The target is a phage capsid protein from Loigolactobacillus, and the binder is a 66-residue minibinder.

Target sequence: MIKTIDQDLFDTLFKISTVLGYDTFDVRPPSSTAYPFVQIGDVHVTPRATKNVLVGSSFITIELFGDHTQRKLLSDMMGAIFMAAVNLRQLQGYRVAANISASSSRMSKDTSVPNTILWHGVIDLEYRIL

Starting design: SEEEERERREEEYDAARQQAVQDFKRAAKRAEEQFSGEELERRIAEAIARFEAEMARLQEEYKELD

Computed backbone of the complex, before any changes:
């Protein structure tokens, strides 16, 4: 079965996170799920009409969640994933390169639940097909 | 207190990590603006190597937070 670029990119990042040892999900897991964990978001393709007819960028968001005691751990998880992602050159069926300047990694405190502090990491990645 | 000092160190680490990411992004952007082809690839590889080295340095500097 031939994978689309979207599926190949998603599967590869999911595998990277899993191989690094992280609890990794393709959808938001149940609220009882132990922290920390990683959620790999859907891939979005942004077509660009150029002289090359069909040139697109693939965009994916990765989210990380940790409890109040896990700030440093989550930061390190984000670093490991981001480093692996920017070094990614070959998927199962596609050659890719990260658009580093259009990608980002940020962490913030989530206090939306009363008397609870959670750490939330967001990695935004853009890839082009080579 | 020890708790306050740990929180301050965690904040410093996060800020330093974010600065390293921003420096990396700026280096990549400058390379993309000035070079192409094989020279661009070389410059991006150098930027990645510097980013990886800085992250490793920060992880060592803040290892007491582990």
């Amino acid at each position: 079965m031939i994978k689309t670029i979207d599926q190949d990119l998603f599967d590869t990042l999911f595998k990277i996170s899993t191989v690094l040892g992280y609890d990794t999900f393709d959808v938001r897991p149940p609220s009882s799920t132990a922290y920390p964990f990683v959620q790999i978001g859907d891939v979005h393709v942004t077509p660009r009409a150029t002289k090359n007819v069909l040139v697109g960028s693939s965009f994916i968001t990765i989210e990380l969640f940790g409890d109040h005691t896990q700030r440093k751990l989550l930061s390190d998880m984000m670093g490991a994933i981001f480093m692996a992602a920017v070094n990614l050159r070959q998927l199962q069926g596609y050659r890719v390169a990260a658009n580093i300047s259009a990608s980002s990694s940020r962490m913030s405190k989530d206090t939306s639940v009363p008397n609870t502090i959670l750490w939330h990491g967001v990695i935004d990645l853009e890839y082009r097909i080579l | 207190s020890e708790e306050e000092e740990r929180e301050r160190r965690e904040e410093e680490y996060d800020a330093a990590r974010q600065q390293a990411v921003q420096d990396f992004k700026r280096a990549a952007k400058r390379a993309e603006e000035q070079f192409s082809g094989e020279e661009l690839e070389r410059r991006i590889a150098e930027a990645i190597a510097r980013f990886e080295a800085e992250m490793a340095r920060l992880q060592e500097e803040y290892k007491e937070l582990d």

All structures and all effects on binding described here are computed from models, and none has been tested in the lab.

## Step 1: E10G + Q18L

Q: The starting design is the first parent. Two mutations fall on its helix 1: Glu10 loses its side chain, and Gln18 becomes greasy. How does the pair rank?

A: It ranks far lower than the parent, which stays in place. In the parent, Glu10 lies against the target's Arg71, and the Gln18 side chain hydrogen-bonds to the backbone of the target's Ser105. The variant has no reliable modelled pose, so its new contacts can't be read. A likely reason is that leucine cannot form the hydrogen bond glutamine made, though the two mutations are not separated.

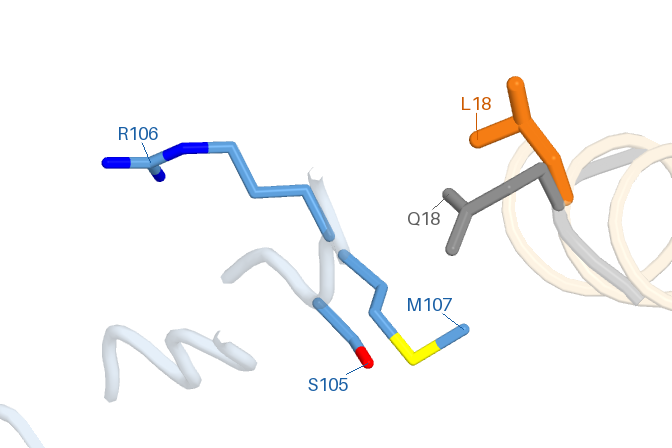
Q18L laid onto the earlier design's pose, with the old side chain in gray, the new one in orange and the target's Ser105, Arg106 and Met107 in blue. Dashes in these pictures mark polar contacts in a single prediction; only those that persist from model to model count as bonds in the text.

## Step 2: K25E + A28P

Q: Further along helix 1, Lys25 switches from positive to negative and Ala28 becomes proline. Does the starting design tolerate this?

A: The pair is predicted to be strongly deleterious, and the parent is kept. Lys25 had touched the target's Ile100, Ser101 and Ser103 and hydrogen-bonded to the backbone of Ser103, while Ala28 sat against Ile100. With both changed, the model no longer settles on a trustworthy complex. Proline commonly disrupts helices, which may be part of the problem, but the charge reversal could matter as well.

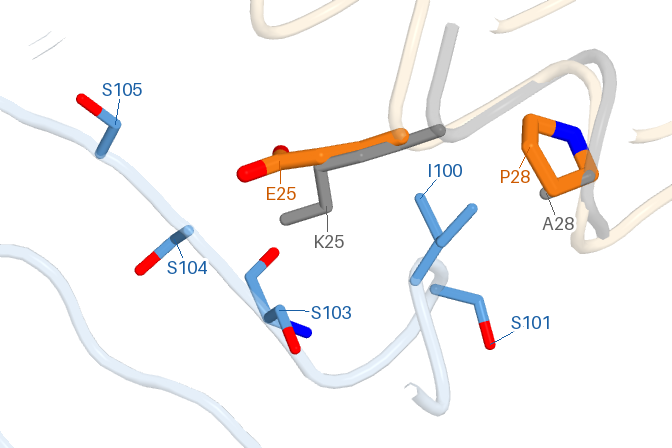
K25E and A28P beside the target's Ile100, Ser101, Ser103, Ser104 and Ser105.

## Step 3: Y13M + A28L + L65Q

Q: Now Tyr13 and Ala28 on helix 1 become methionine and leucine, while Leu65, near the end of helix 2, becomes polar glutamine. Better or worse than the same parent?

A: Far inferior by the score, so nothing carries forward. The parent's Tyr13 rests on the target's Lys72 and Ser75 and hydrogen-bonds to Asp76. Ala28 meets Ile100, and Leu65 meets Lys72. None of these contacts can be confirmed in the variant, whose placement is uncertain. Methionine has no hydroxyl to replace tyrosine's hydrogen bond, a plausible contributor among three simultaneous changes.

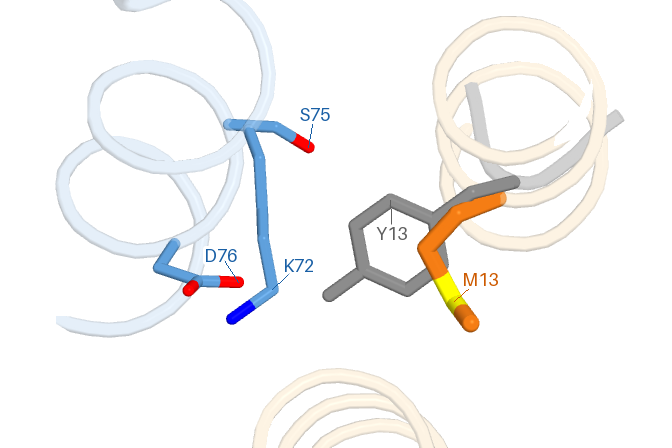
Y13M near the target's Lys72, Ser75 and Asp76.

## Step 4: E10Q + F51Y + D66S

Q: Two mutations remove negative charge, at Glu10 on helix 1 and at Asp66 in the tail after helix 2. The third adds a hydroxyl to Phe51 on helix 2. What do they do together?

A: Together they are predicted to impair binding severely, and the starting design remains the parent. There, Glu10 contacts the target's Arg71, Phe51 covers Phe82 and Met83, and Asp66 forms a salt bridge with Lys72 despite lying near the like-charged Asp76. The variant yields no dependable pose. Serine cannot replace a salt bridge, which may explain some of the drop; the share due to each mutation is unknown.

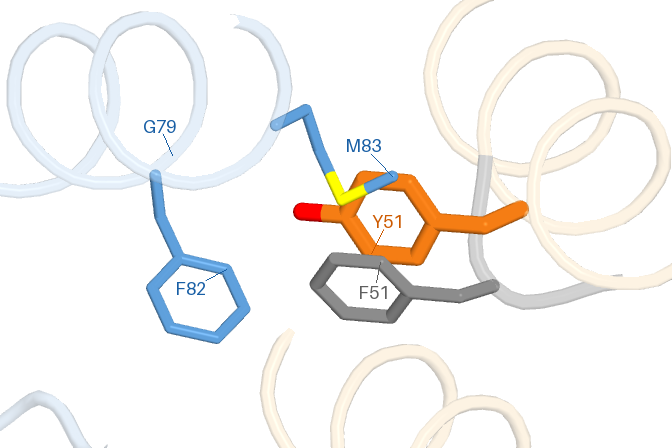
F51Y beside the target's Gly79, Phe82 and Met83.

## Step 5: R17F + K29W

Q: On helix 1, two positively charged residues, Arg17 and Lys29, give way to large aromatics. Does the added bulk help?

A: No, the variant ranks far below the parent, which is retained. This time the model is readable. Arg17 had leaned on the target's Ser75; Phe17 reaches Met78 and Gly79 instead. Residue 29 only grazes Ser101, as lysine or as tryptophan. Elsewhere, the binder's Val21 gains contact with Ser105, but Gln18 loses its hydrogen bond to that residue's backbone. Losing a positive charge at 17 may hurt, yet these contacts alone don't account for so large a fall.

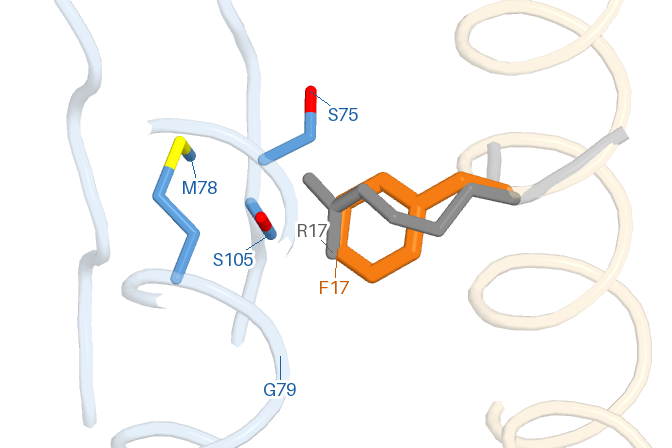
R17F with the target's Ser75, Met78, Gly79 and Ser105.

## Step 6: E11L + Y13L + F24H

Q: Three helix 1 positions change at once: Glu11 and Tyr13 both become leucine, and Phe24 becomes histidine. Can the starting design absorb that?

A: The set is superior in no respect the model can show: it ranks far lower, and the parent stands. Glu11 had only a slight contact with the target's Arg71, but Tyr13 touched Lys72 and Ser75 and hydrogen-bonded to Asp76, and Phe24 covered Phe82, Val86 and Ile100. The new complex is too uncertain to show replacements. Histidine is more polar than phenylalanine, so it may suit those greasy neighbors poorly, though the other two mutations cloud the verdict.

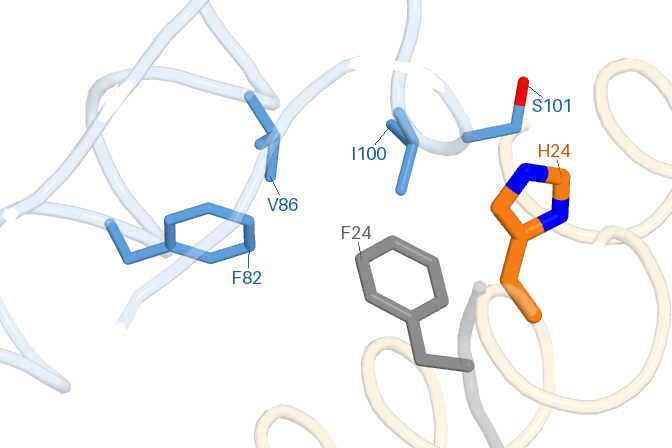
F24H facing the target's Phe82, Val86, Ile100 and Ser101.

## Step 7: K25R + S36G

Q: Lys25 on helix 1 keeps its positive charge but becomes arginine, and Ser36, in the loop between the helices, becomes glycine. Where does this land against the starting design?

A: It ranks higher and becomes the new parent. Lys25 had one hydrogen bond to the backbone of the target's Ser103; Arg25 bonds to the backbones of both Ser101 and Ser103 and also touches Ser104. Residue 36 has no lasting target contact before or after. Asp14 gains Met107, and Val21 gains Phe82 and Ser105, while Gln18 loses its Ser105 hydrogen bond and Phe51 its contact with Met83. Arginine's extra hydrogen-bonding capacity may account for the gain, but an indirect effect of Gly36 isn't excluded.

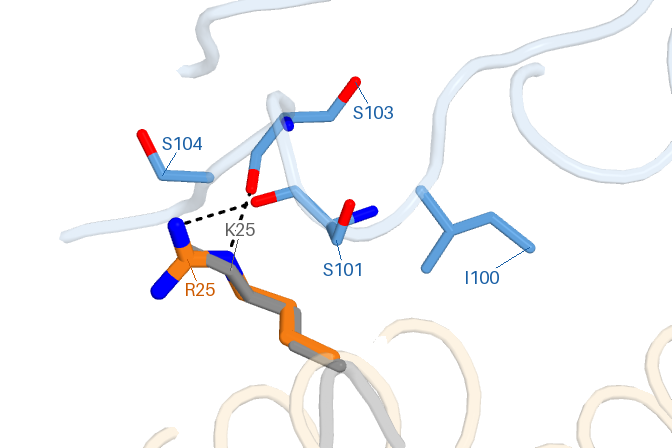
K25R with the target's Ile100, Ser101, Ser103 and Ser104.

## Step 8: R25K + F51I + L65I

Q: Starting from the new parent, Arg25 returns to lysine, and on helix 2 Phe51 and Leu65 both become isoleucine. Is this a gentle change?

A: Not according to the prediction, which places it far lower; the parent from step 7 continues. Arg25 had its two backbone hydrogen bonds, Phe51 touched the target's Phe82, and Leu65 touched Lys72. No confident complex remains to compare. Since Lys25 was workable in the starting design, it seems unlikely to explain the collapse alone. Isoleucine lacks phenylalanine's aromatic ring, which may count at position 51.

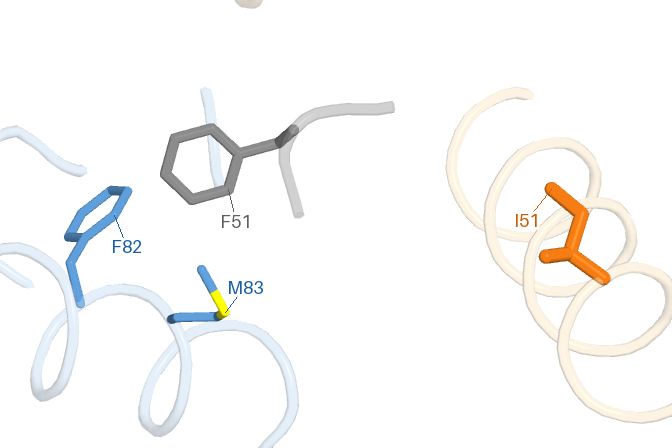
F51I laid onto the earlier design's pose, beside the target's Phe82 and Met83.

## Step 9: Y13Q + D66R

Q: Tyr13 on helix 1 becomes glutamine, polar but not aromatic, and Asp66 in the tail flips to a positive charge. How does the parent compare?

A: The parent is much superior by the score and stays. Its Tyr13 contacts the target's Lys72, Ser75 and Asp76, with a hydrogen bond to Asp76, and its Asp66 pairs with Lys72. The variant cannot be placed with confidence. Arg66 would bring positive charge toward positive Lys72, a likely penalty, although the loss of Tyr13 is tested in the same step.

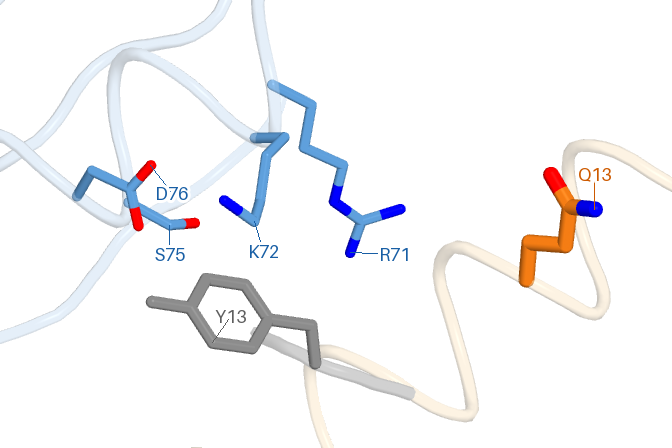
Y13Q laid onto the earlier design's pose, near the target's Arg71, Lys72, Ser75 and Asp76.

## Step 10: D14L + V21S

Q: Two helix 1 residues trade character: charged Asp14 becomes greasy leucine, and greasy Val21 becomes polar serine. What follows?

A: A steep predicted loss, leaving the parent unchanged. Asp14 had formed a salt bridge with the target's Arg71, hydrogen-bonded to Ser75 and touched Met107; Val21 had met Phe82 and Ser105. The model offers no firm arrangement for the variant. Leucine cannot pair with Arg71's charge, a reasonable explanation as far as it goes, but V21S may share the blame.

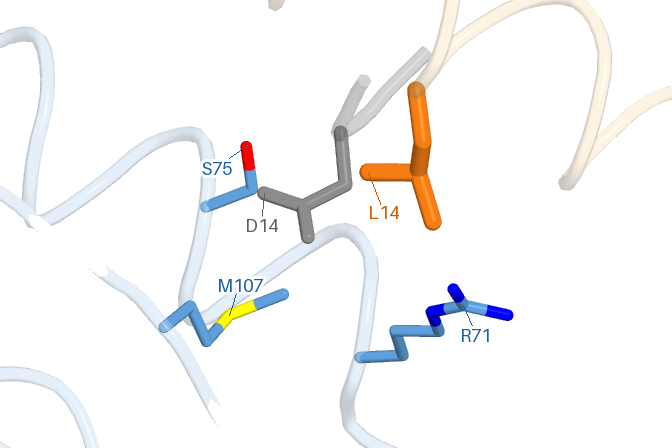
D14L beside the target's Arg71, Ser75 and Met107.

## Step 11: Y13H + D14Q + F24E

Q: Helix 1 takes three mutations: Tyr13 to histidine, Asp14 to glutamine and Phe24 to glutamate. Does any of the parent's binding survive?

A: The variant ranks far lower and isn't carried forward. It puts at risk Tyr13's hydrogen bond to the target's Asp76, Asp14's salt bridge with Arg71 and Phe24's contacts with Phe82, Val86 and Ile100. The model gives no solid pose in which to check them. A charged glutamate among those greasy target residues is probably unfavorable, though its effect can't be isolated here.

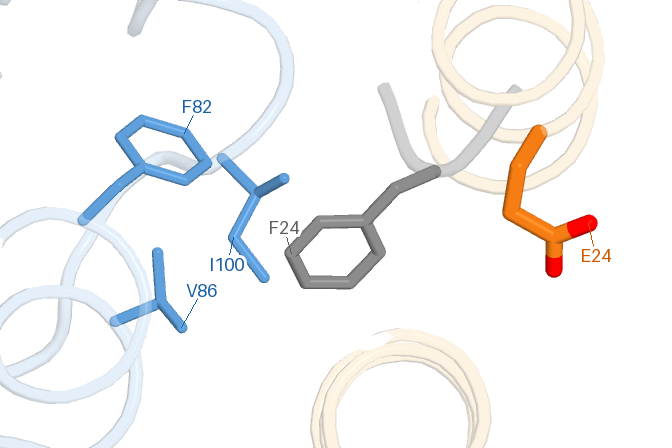
F24E laid onto the earlier design's pose, facing the target's Phe82, Val86 and Ile100.

## Step 12: F24W + R25P + F51G

Q: Phe24 grows to tryptophan, neighboring Arg25 becomes proline, and Phe51 on helix 2 shrinks to glycine. Can the larger ring make up for the rest?

A: Apparently not: the trio is predicted to be highly deleterious, and the parent holds. Phe24 had covered the target's Phe82, Val86 and Ile100, Arg25 had bonded to the backbones of Ser101 and Ser103, and Phe51 had touched Phe82. No credible bound model emerges. Glycine removes the whole Phe51 side chain, one probable cost, and proline within helix 1 may be another. Whether Trp24 helps or hurts remains open.

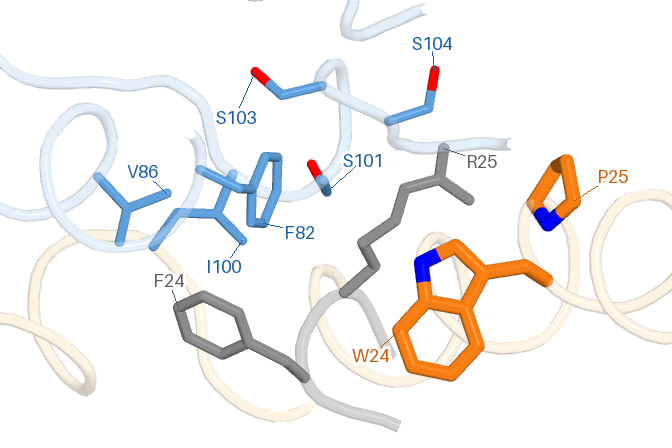
F24W and R25P laid onto the earlier design's pose, with the target's Phe82, Val86, Ile100, Ser101, Ser103 and Ser104.

## Step 13: R25T + Y62D

Q: Arg25 is cut down to threonine, and Tyr62 on helix 2 becomes aspartate. How much does the parent depend on them?

A: The double mutant is far inferior by the score, so the parent remains. Arg25 supplied hydrogen bonds to the backbones of the target's Ser101 and Ser103 and touched Ser103 and Ser104, whereas Tyr62 made only a faint contact with Lys72. The variant's position on the target is unresolved. Threonine is shorter and uncharged, so it may not recover arginine's contacts, but Y62D is not ruled out as a cause.

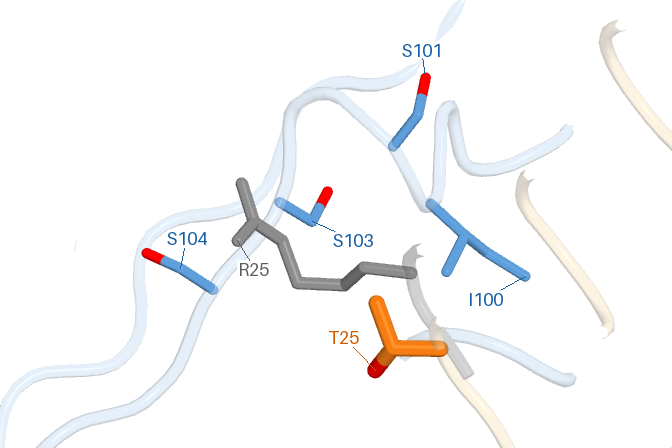
R25T near the target's Ile100, Ser101, Ser103 and Ser104.

## Step 14: R17K + F24L + E52K

Q: Arg17 becomes lysine, Phe24 becomes the smaller leucine, and Glu52 on helix 2 reverses its charge. Gain or loss?

A: A gain: the variant ranks higher and replaces the parent. Arg17 had touched the target's Ser75 and hydrogen-bonded to Ser105; Lys17 hydrogen-bonds to Ser75, both side chain and backbone, and forms a salt bridge with Asp76. Leu24 keeps Ile100 but gives up Phe82 and Val86. Lys52 keeps Met83 but loses Glu52's hydrogen bond to Asn87. Phe51 regains Met83, while Glu11, Tyr13 and Asp14 each lose a contact. The new salt bridge is a plausible source of the gain, though the three mutations are untested singly.

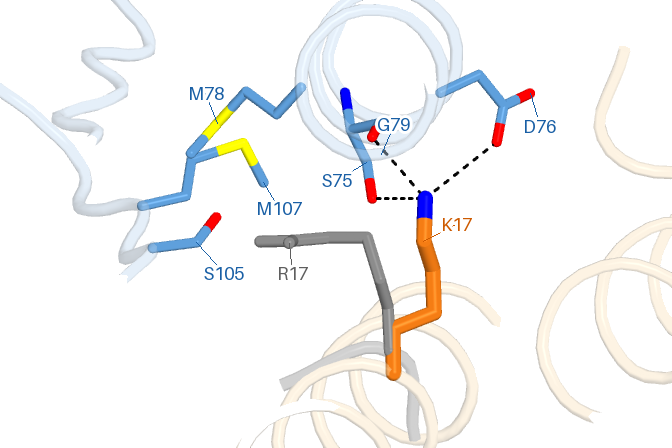
R17K with the target's Ser75, Asp76, Met78, Gly79, Ser105 and Met107.

## Step 15: K17E + L24I + I44V

Q: From this newest parent, Lys17 turns negative, while Leu24 and helix 2's Ile44 swap for similar greasy residues. What is the effect?

A: The prediction is a large impairment of binding, and the parent stays. Lys17 had its salt bridge with the target's Asp76 and its hydrogen bonds to Ser75, Leu24 touched Ile100, and Ile44 only brushed Arg89 and Ile100. The variant has no pose worth interpreting. Glu17 would likely repel Asp76, the clearest chemical concern, although the milder swaps were made alongside it.

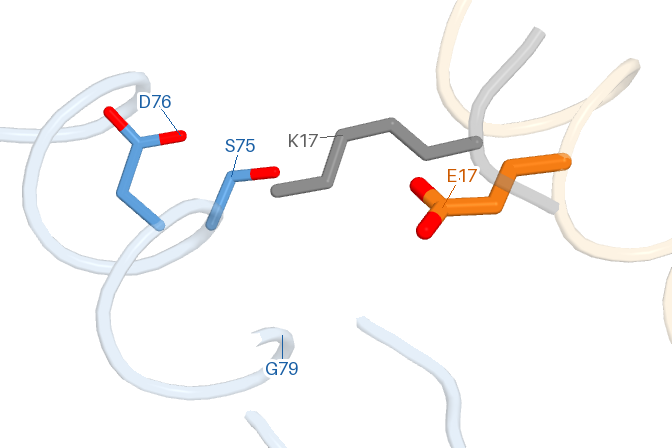
K17E laid onto the earlier design's pose, beside the target's Ser75, Asp76 and Gly79.

## Step 16: E10L + L40A

Q: Glu10 becomes leucine, and Leu40, at a position with no lasting target contact, becomes alanine. Does the ranking move?

A: Hardly: the pair is predicted to be neutral, and the parent is kept. Leu10 still lies against the target's Arg71 and adds Lys72, while Arg25 loses its contact with Ser103. Residue 40 stays clear of the target. Leucine can rest against the carbon-rich parts of those long side chains, which may offset the lost negative charge.

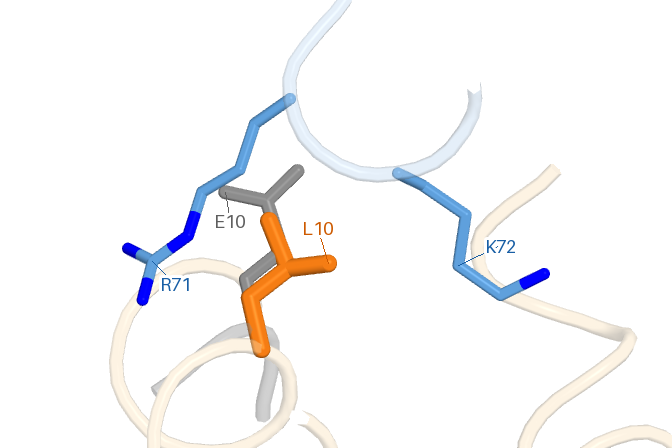
E10L with the target's Arg71 and Lys72.

## What this target wants from a binder

The overall best is the design from step 14. It ranks far higher than the starting design and carries R17K, F24L, K25R, S36G and E52K.

Final design: SEEEERERREEEYDAAKQQAVQDLRRAAKRAEEQFGGEELERRIAEAIARFKAEMARLQEEYKELD

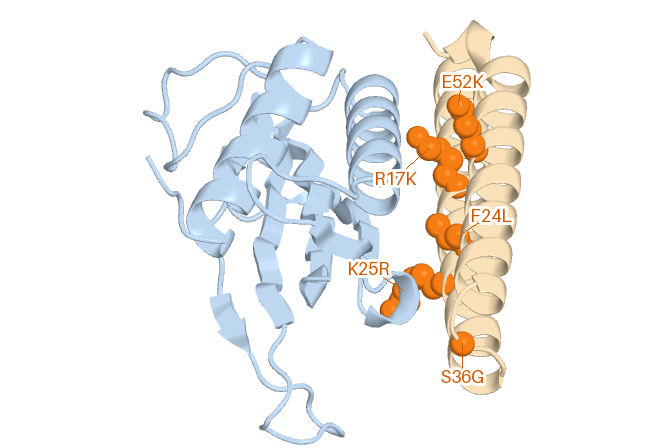
The whole final complex, with the target in pale blue, the binder in pale orange and the side chains that differ from the start as orange spheres.

The predictions favor a binder whose helix 1 carries most of the polar contacts. Position 17 should be positive: lysine sits in the best design, facing the target's Ser75 and Asp76, while phenylalanine and glutamate appear only in much weaker variants. Position 25 favors a long, positive side chain that reaches the backbones of Ser101 and Ser103. Arginine is in the best design, lysine was workable, and variants with glutamate, threonine or proline fell sharply.

Tyr13 and Asp14 are best left alone, since every set that changed them lost heavily. They answer Asp76 and Arg71. Asp66, paired with Lys72, also looks worth keeping. Glu10 is more flexible, as leucine came out neutral there.

Around the target's Phe82, Met83, Val86 and Ile100, greasy side chains fit. Phe51 is the safest choice at its position, and leucine serves at 24, where histidine and glutamate came with large losses. Ala28 is best kept small, and proline is best kept out of helix 1.

Most mutations were tested in groups, so these are leads rather than settled rules. They describe what the models prefer, and only experiments can show whether any of these designs binds.